Sequence edits in a minibinder for an HTH hxlR-type domain-containing protein

The target is an HTH hxlR-type domain-containing protein.

Target sequence: MKGKRTSLDGTACAIARSLGVIGDWWSLLIIRDALAGKRRFGEFQKSLGTAKNILSARLQKLVEHGILATAPASDGTAYKEYVLTRKGKKLYVVLIALWQWGEEFCFAPGELTHDMVDKDTQKPFLPLELKARDGRVIGPADMRALPRPAPKQQRRASSS

Starting binder sequence: SDADEEEFMRYIRKAARKKKAAGLSKEEILDALSYQFYPGVSEEEFLEDLGMTEEEFLAYLDRVFASHPDEFER

This is the structural model for those sequences.
């Protein structure tokens, strides 16, 4: 009885909806590379080493969801360029959270080869912290999801 | 891998139907799809990765245009 795909885009969970957009193997790595200045299909392909059809589908998805936009190449060639939108750039915090978690848990001692640093000081960032409205640091035991009140009935505009 | 390839083909079919609705011929659609999906790569290589000759792809488009989007299985 499993002939139906589950779409994460339609759920009430914000994390699940985000994973419907960026929750594959490649999307966040594409966004990482775009933040680092990569713009062309061949640049992403060389960096990621994925099959062209997989990369192509992921780029189309990121464009469809407004994370990337396309532009003609500035040098007049037939190449298409992919550029991060404002929406796409906002994912940098998600990447930094993954980077810091990965450094702590996914590397053997002495295996790290790069630091993410403040451009001006050349020193690593402090760990990401979540703060309450009163400035208190929020840990996993300090939070919960609270249902919102149901919105009033929506009125649909006529269209044609 | 199979799921990834099907996702790619779903995007191909979606884009092909949009271009058909915009009035492009099958040959124009092939050119436009090659540019959209494989920018900076030859149309020959695009077709090779699909596993189709140009003639086979144009026939594939005929099947896509004759089907309902929800009914297409490959």
């Amino acid at each position: 009885m499993k002939g139906k795909r589950t779409s994460l885009d339609g759920t009430a969970c914000a994390i699940a909806r985000s994973l419907g957009v960026i929750g594959d193997w490649w999307s966040l790595l594409i966004i990482r590379d775009a933040l680092a200045g990569k713009r062309r299909f061949g640049e992403f392909q060389k960096s990621l080493g994925t099959a062209k059809n997989i990369l192509s589908a992921r780029l189309q998805k990121l464009v469809e969801h407004g994370i990337l936009a396309t532009a003609p190449a500035s040098d007049g060639t037939a190449y298409k360029e992919y550029v991060l939108t404002r929406k796409g750039k906002k994912l940098y915090v998600v990447l930094i959270a993954l980077w810091q978690w990965g450094e702590e848990f996914c590397f053997a001692p002495g295996e790290l080869t790069h630091d993410m640093v403040d451009k001006d000081t050349q020193k690593p960032f402090l760990p990401l912290e979540l703060k309450a409205r009163d400035g208190r640091v929020i840990g996993p035991a300090d939070m919960r999801a609270l249902p919102r009140p149901a919105p009033k009935q929506q009125r649909r505009a006529s269209s044609s | 891998s199979d799921a990834d390839e099907e996702e790619f083909m779903r995007y191909i079919r979606k884009a092909a139907r949009k271009k058909k609705a915009a009035g492009l011929s099958k040959e124009e659609i092939l050119d436009a799809l090659s540019y959209q999906f494989y920018p900076g790569v030859s149309e020959e290589e695009f077709l090779e990765d699909l596993g189709m000759t140009e003639e086979e792809f144009l026939a594939y488009l005929d099947r896509v245009f004759a089907s309902h989007p929800d009914e297409f299985e490959r």

All structures and binding outcomes here are inferred by computation rather than measured.

Problem 1. Do the binder edits F37->S and V41->R strengthen binding relative to the starting design, the first incumbent?

Solution. No, predicted binding gets far weaker, and no reliable pose emerges. In the incumbent, binder F37 in helix 2 lies against target S56 and Q60, with a backbone hydrogen bond to S56. Binder V41, in the following loop, touches target F41. A small polar serine and a charged arginine probably spoil this packing, though their effects cannot be separated. The incumbent stays.

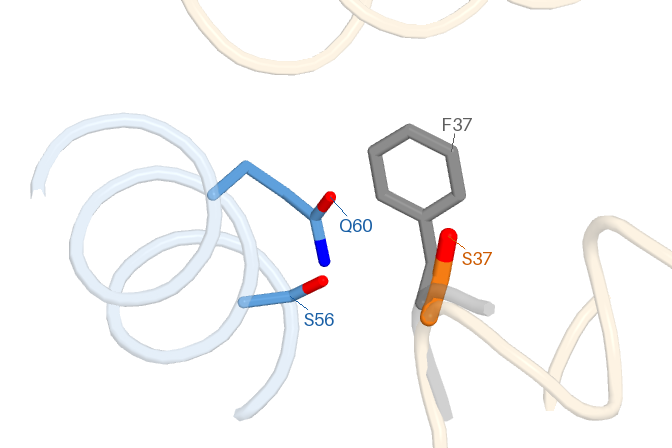
F37->S overlaid on the incumbent's pose near target S56 and Q60, with the old side chain gray, the new one orange and target residues blue. Only one of the repeated predictions is pictured each time, with dashes for its possible hydrogen bonds; the description keeps to bonds found in a majority of the models.

Problem 2. Is the design with E5->K and D49->L going to bind the target worse?

Solution. Yes, far worse by prediction, with no dependable placement on the target. Binder E5 in helix 1 only grazes target N53, while binder D49 in helix 3 forms a salt bridge with target K52. Leucine cannot supply that charge, and both edits make the binder less negative, which may suit this basic site poorly. Neither is kept.

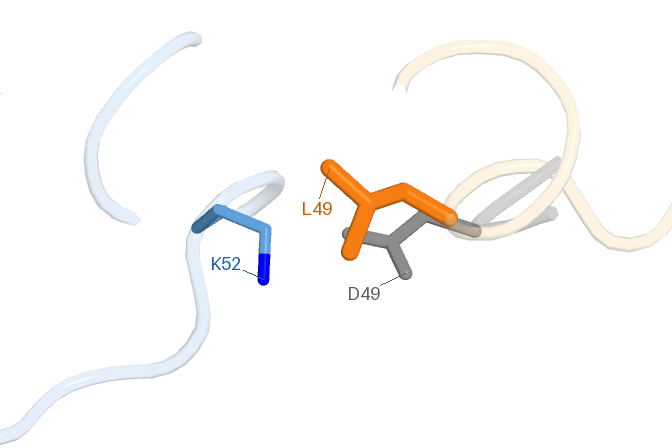
D49->L overlaid on the incumbent's pose, beside target K52.

Problem 3. Would the design with D2->S and Y35->A be preferred over the incumbent for engaging the target?

Solution. Yes, it is predicted to bind better. Binder position 2 in helix 1 makes no lasting contact before or after. Binder Y35 in helix 2 rests on target A78 and K80, whereas alanine only brushes K80. Binder F37 also loses its packing against target S56. These losses do not explain the gain, and neither edit can be credited alone. Both carry forward in the new incumbent.

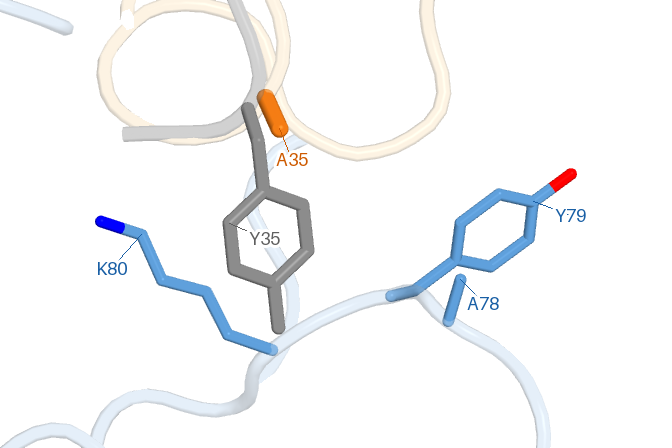
Y35->A with target A78, Y79 and K80.

Problem 4. Would one anticipate the design with Q36->D and F37->L to bind less well than the incumbent?

Solution. No, comparable binding is predicted. In binder helix 2, D36 gives up the glutamine's hydrogen bond to target Q60 but retains the backbone hydrogen bond to target K80. Leucine, like phenylalanine, lies against target Q60 and makes a backbone hydrogen bond to target S56, suggesting that a ring is not essential here. Elsewhere, binder Y11 gains contacts with target E64 and the K61 backbone, while binder R10 nears the like charge of target R5. The incumbent stays.

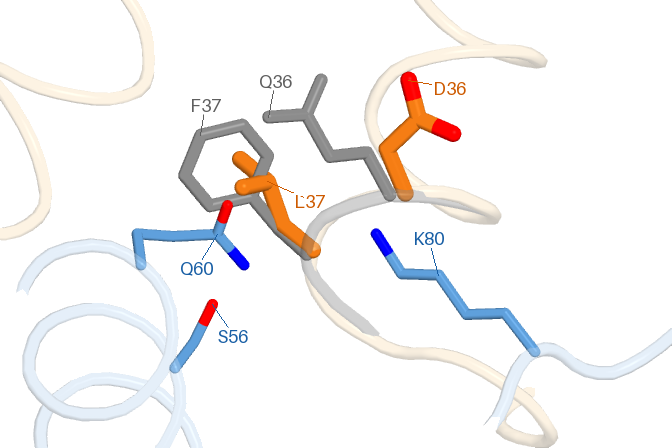
F37->L and Q36->D with target S56, Q60 and K80.

Problem 5. Do Y11->D and P39->W strengthen the binder's hold on the target?

Solution. No, modelled binding weakens greatly, and the pose is uncertain. Binder Y11 in helix 1 spreads over target A57, Q60 and K61 and hydrogen bonds to target E64. Aspartate is shorter and could repel that glutamate. Binder P39, in the loop, fits against target F41 and K80, where tryptophan may be too bulky. Both edits are dropped.

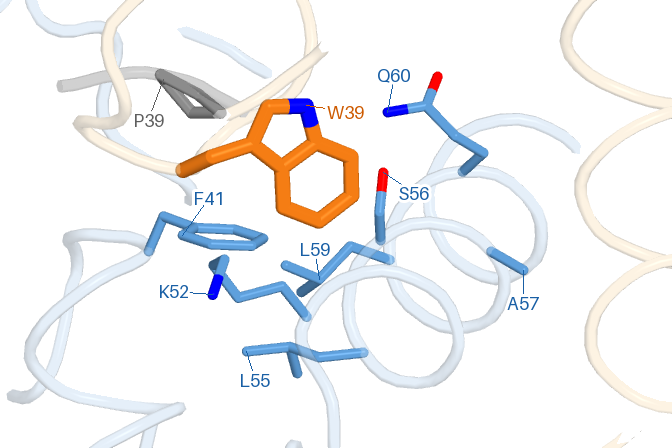
P39->W overlaid on the incumbent's pose, with target residues including F41, K52, S56 and Q60.

Problem 6. Is the design with Y11->K and P39->W going to bind worse than the incumbent?

Solution. Yes, much worse in the prediction, again without a trustworthy pose. Lysine at binder position 11 could in principle pair with target E64, but it lacks the tyrosine's flat packing surface. Since P39->W accompanies both charges tried here, the tryptophan alone might account for both results. The incumbent is unchanged.

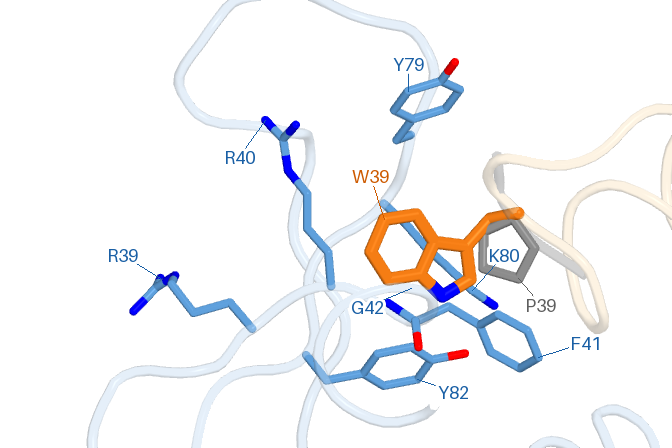
P39->W overlaid on the incumbent's pose, with target residues including F41, Y79, K80 and Y82.

Problem 7. Would K14->E with D49->T be preferred over the incumbent?

Solution. No, the incumbent is predicted to bind far better and remains. Binder K14 in helix 1 forms a salt bridge with target E64, whereas glutamate there makes no stable contact. Threonine at binder position 49 gives up the salt bridge to target K52 and merely skims target N53. The lost charge pairing is a likely cause, although each edit's share is unknown.

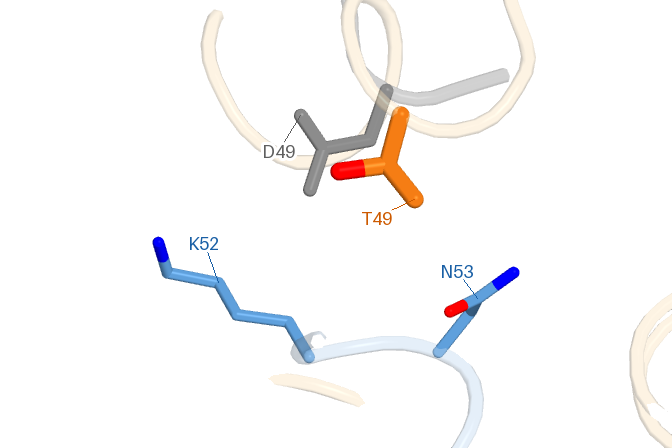
D49->T with target K52 and N53.

Problem 8. Would one anticipate weaker binding from Q36->H and G40->Y?

Solution. Yes, far weaker binding is expected, and the design finds no convincing pose. Binder Q36 hydrogen bonds to target Q60, but design 4 loses that bond with little net change, so its loss seems an incomplete explanation. Binder G40 in the loop scarcely reaches target Y79. Glycine permits tight turns and takes little room, so tyrosine may distort the loop, or the histidine may fit poorly. Neither edit is kept.

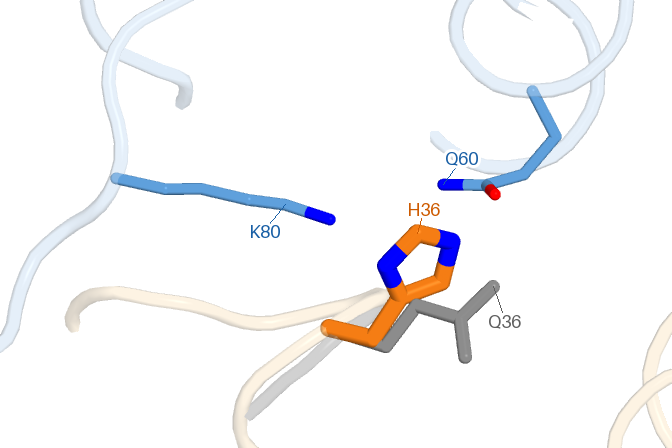
Q36->H overlaid on the incumbent's pose, near target Q60 and K80.

Problem 9. Do K14->N and G40->F strengthen binding?

Solution. No, computed binding falls sharply, leaving the placement in doubt. Neutral asparagine cannot reproduce the salt bridge from binder K14 to target E64. The binder's loop glycine again becomes a large ring, which may crowd the turn, but no design tests that change alone. The incumbent holds.

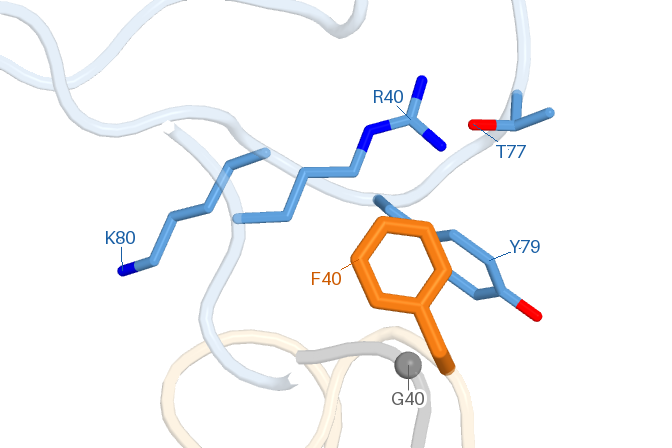
G40->F overlaid on the incumbent's pose, near target R40, T77, Y79 and K80.

Problem 10. Is the design with Y38->Q and P39->W going to bind the target worse?

Solution. Yes, it is modelled as far worse, with no reliable bound arrangement. Binder Y38 in the loop lies across target K52, N53 and S56 and hydrogen bonds to the N53 backbone. Glutamine can form hydrogen bonds but probably covers this surface less well. The tryptophan may also disturb the neighboring fit against target F41 and K80. Both edits are set aside.

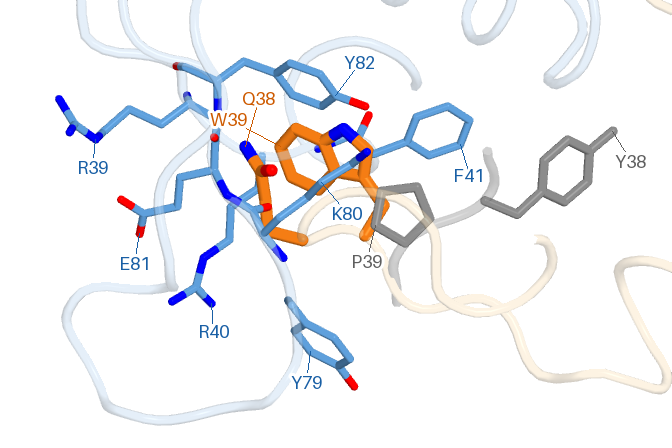
P39->W and Y38->Q overlaid on the incumbent's pose, with target residues including R40, F41, K80 and Y82.

Problem 11. Would the design with Q36->D and S42->P be preferred for engaging the target?

Solution. Yes, it is expected to bind better than the incumbent. Binder D36 again keeps the backbone hydrogen bond to target K80 and lacks the bond to target Q60. Binder position 42 in the loop has no persistent target contact as either residue. Binder V41 now packs against target K52, while binder E45 loses that packing but keeps its salt bridge. Proline may stiffen the loop, and aspartate may suit the nearby positive charge, but neither effect is isolated. Both edits pass into the new incumbent.

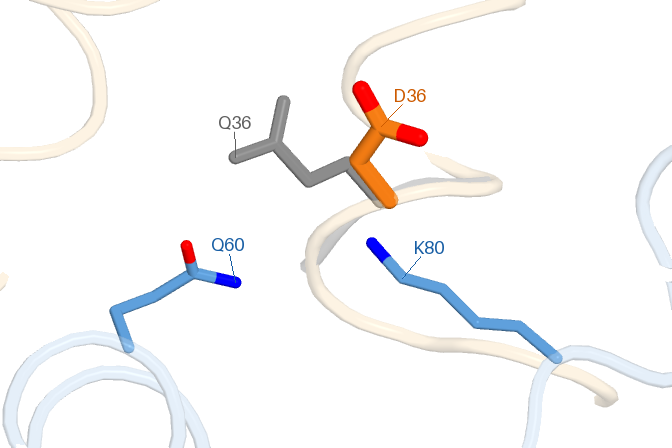
Q36->D with target Q60 and K80.

Problem 12. Would one anticipate the design with E7->K and A35->I to bind less well than the incumbent?

Solution. Yes, weaker binding is predicted. Binder E7 in helix 1 forms a salt bridge with target R58, and lysine puts a positive charge beside that arginine instead. Binder position 35 touches target K80 only lightly as either alanine or isoleucine. Repulsion is a plausible cause, though the isoleucine may contribute. The incumbent stays.

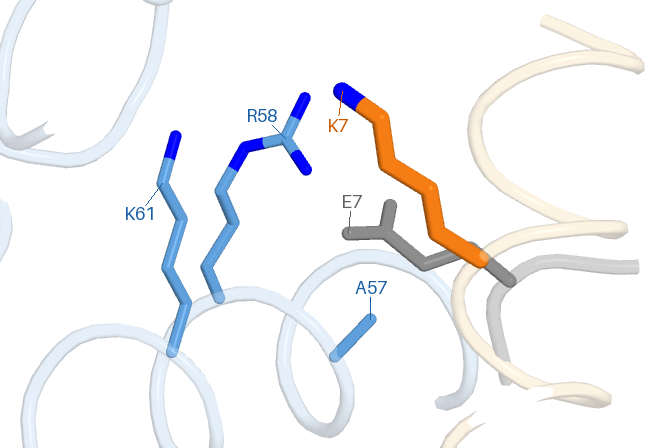
E7->K with target A57, R58 and K61.

Problem 13. Do F8->I and E45->Q strengthen binding to the target?

Solution. No, predicted binding is much weaker, and the pose is unresolved. Binder F8 in helix 1 sits against target N53 and S56, and binder E45 in helix 3 pairs with target K52. Isoleucine offers less reach than the ring, and glutamine removes the charge, so either could matter. Neither carries forward.

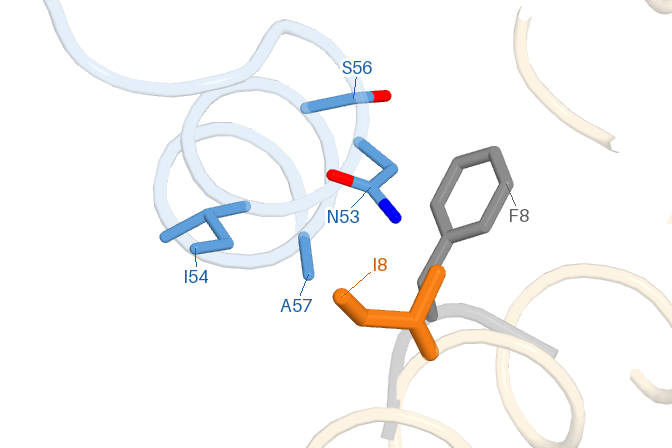
F8->I overlaid on the incumbent's pose, near target N53, I54, S56 and A57.

Problem 14. Is the design with D4->M and Y38->Q going to bind worse?

Solution. Yes, far worse by computation, with no credible docked position. Binder D4 in helix 1 touches target I54 and forms a salt bridge with target R58. Methionine might preserve the packing but cannot pair charges. Replacing binder Y38 also removes the ring that covers target K52, N53 and S56, and both losses may contribute. The incumbent remains.

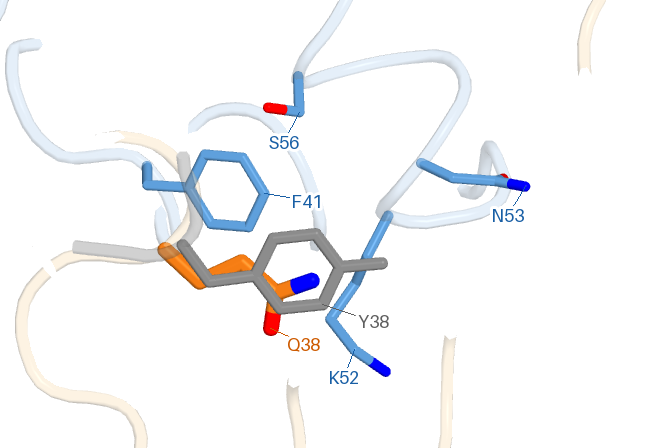
Y38->Q overlaid on the incumbent's pose, near target F41, K52, N53 and S56.

Problem 15. Would D4->E with Y11->E be preferred over the incumbent?

Solution. No, the incumbent binds far better in the model and is retained. Binder E4 still touches target I54 but loses the salt bridge to target R58, suggesting that length matters as well as charge. Binder E11 gains a salt bridge to target K61, yet forfeits the tyrosine's packing and hydrogen bond and sits near the like charge of target E64. The new pairing apparently cannot offset these costs.

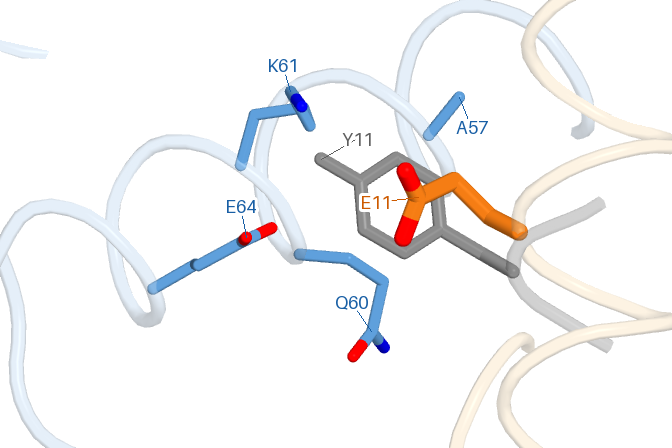
Y11->E with target A57, Q60, K61 and E64.

Problem 16. Would one anticipate the design with F8->I and A35->M to bind less well?

Solution. Yes, much weaker binding is expected. Binder I8 keeps contact with target N53 but no longer reaches target S56. Binder M35, like the alanine, only grazes target K80, and binder E45 regains packing against target K52. Both designs containing F8->I fare poorly, which suggests that the ring matters, though each has a second edit. The incumbent stays.

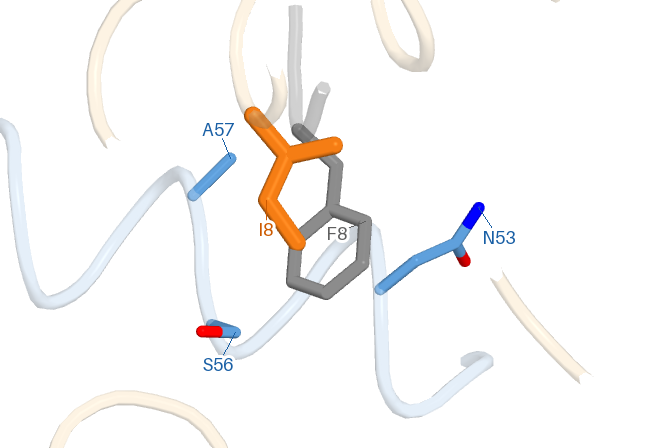
F8->I with target N53, S56 and A57.

The best design overall is design 11, which carries D2->S, Y35->A, Q36->D and S42->P. It is predicted to bind far better than the start, and its interface is modelled with confidence.

Final binder sequence: SSADEEEFMRYIRKAARKKKAAGLSKEEILDALSADFYPGVPEEEFLEDLGMTEEEFLAYLDRVFASHPDEFER

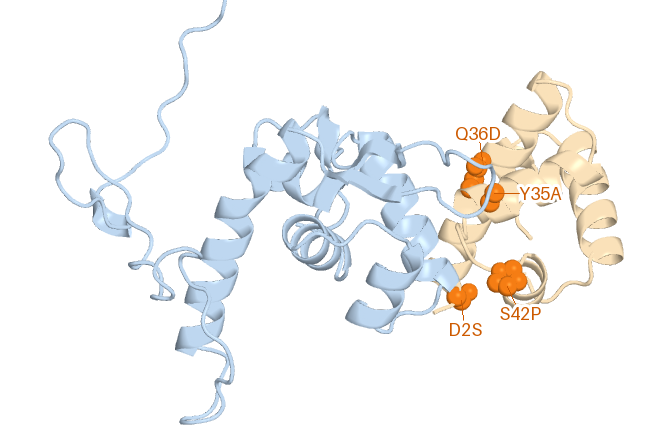
The whole final complex, with the target pale blue, the binder pale orange and side chains that differ from the start as orange spheres.

For this target, the predictions favor a binder with aromatic packing flanked by matched charges. Binder F8, Y11, F37 and Y38 cover the target's helical surface from K52 to E64, with both tyrosines adding hydrogen bonds. Position 37 appears to accept leucine as well. Around them, binder D4 and E7 pair with target R58, binder E45 and D49 with target K52, and binder K14 with target E64. Compact nonpolar P39 and V41 in the binder's loop rest on target F41, and binder D36 makes a backbone hydrogen bond to target K80.

Because every edit comes with a partner, the preferences at single positions are inferences. In the binder, the predictions favor S2 with A35, and D36 with P42. They disfavor replacing the rings at 8, 11 and 38, removing or reversing the paired charges, placing bulky aromatics at 39 or 40, and making 37 and 41 polar together.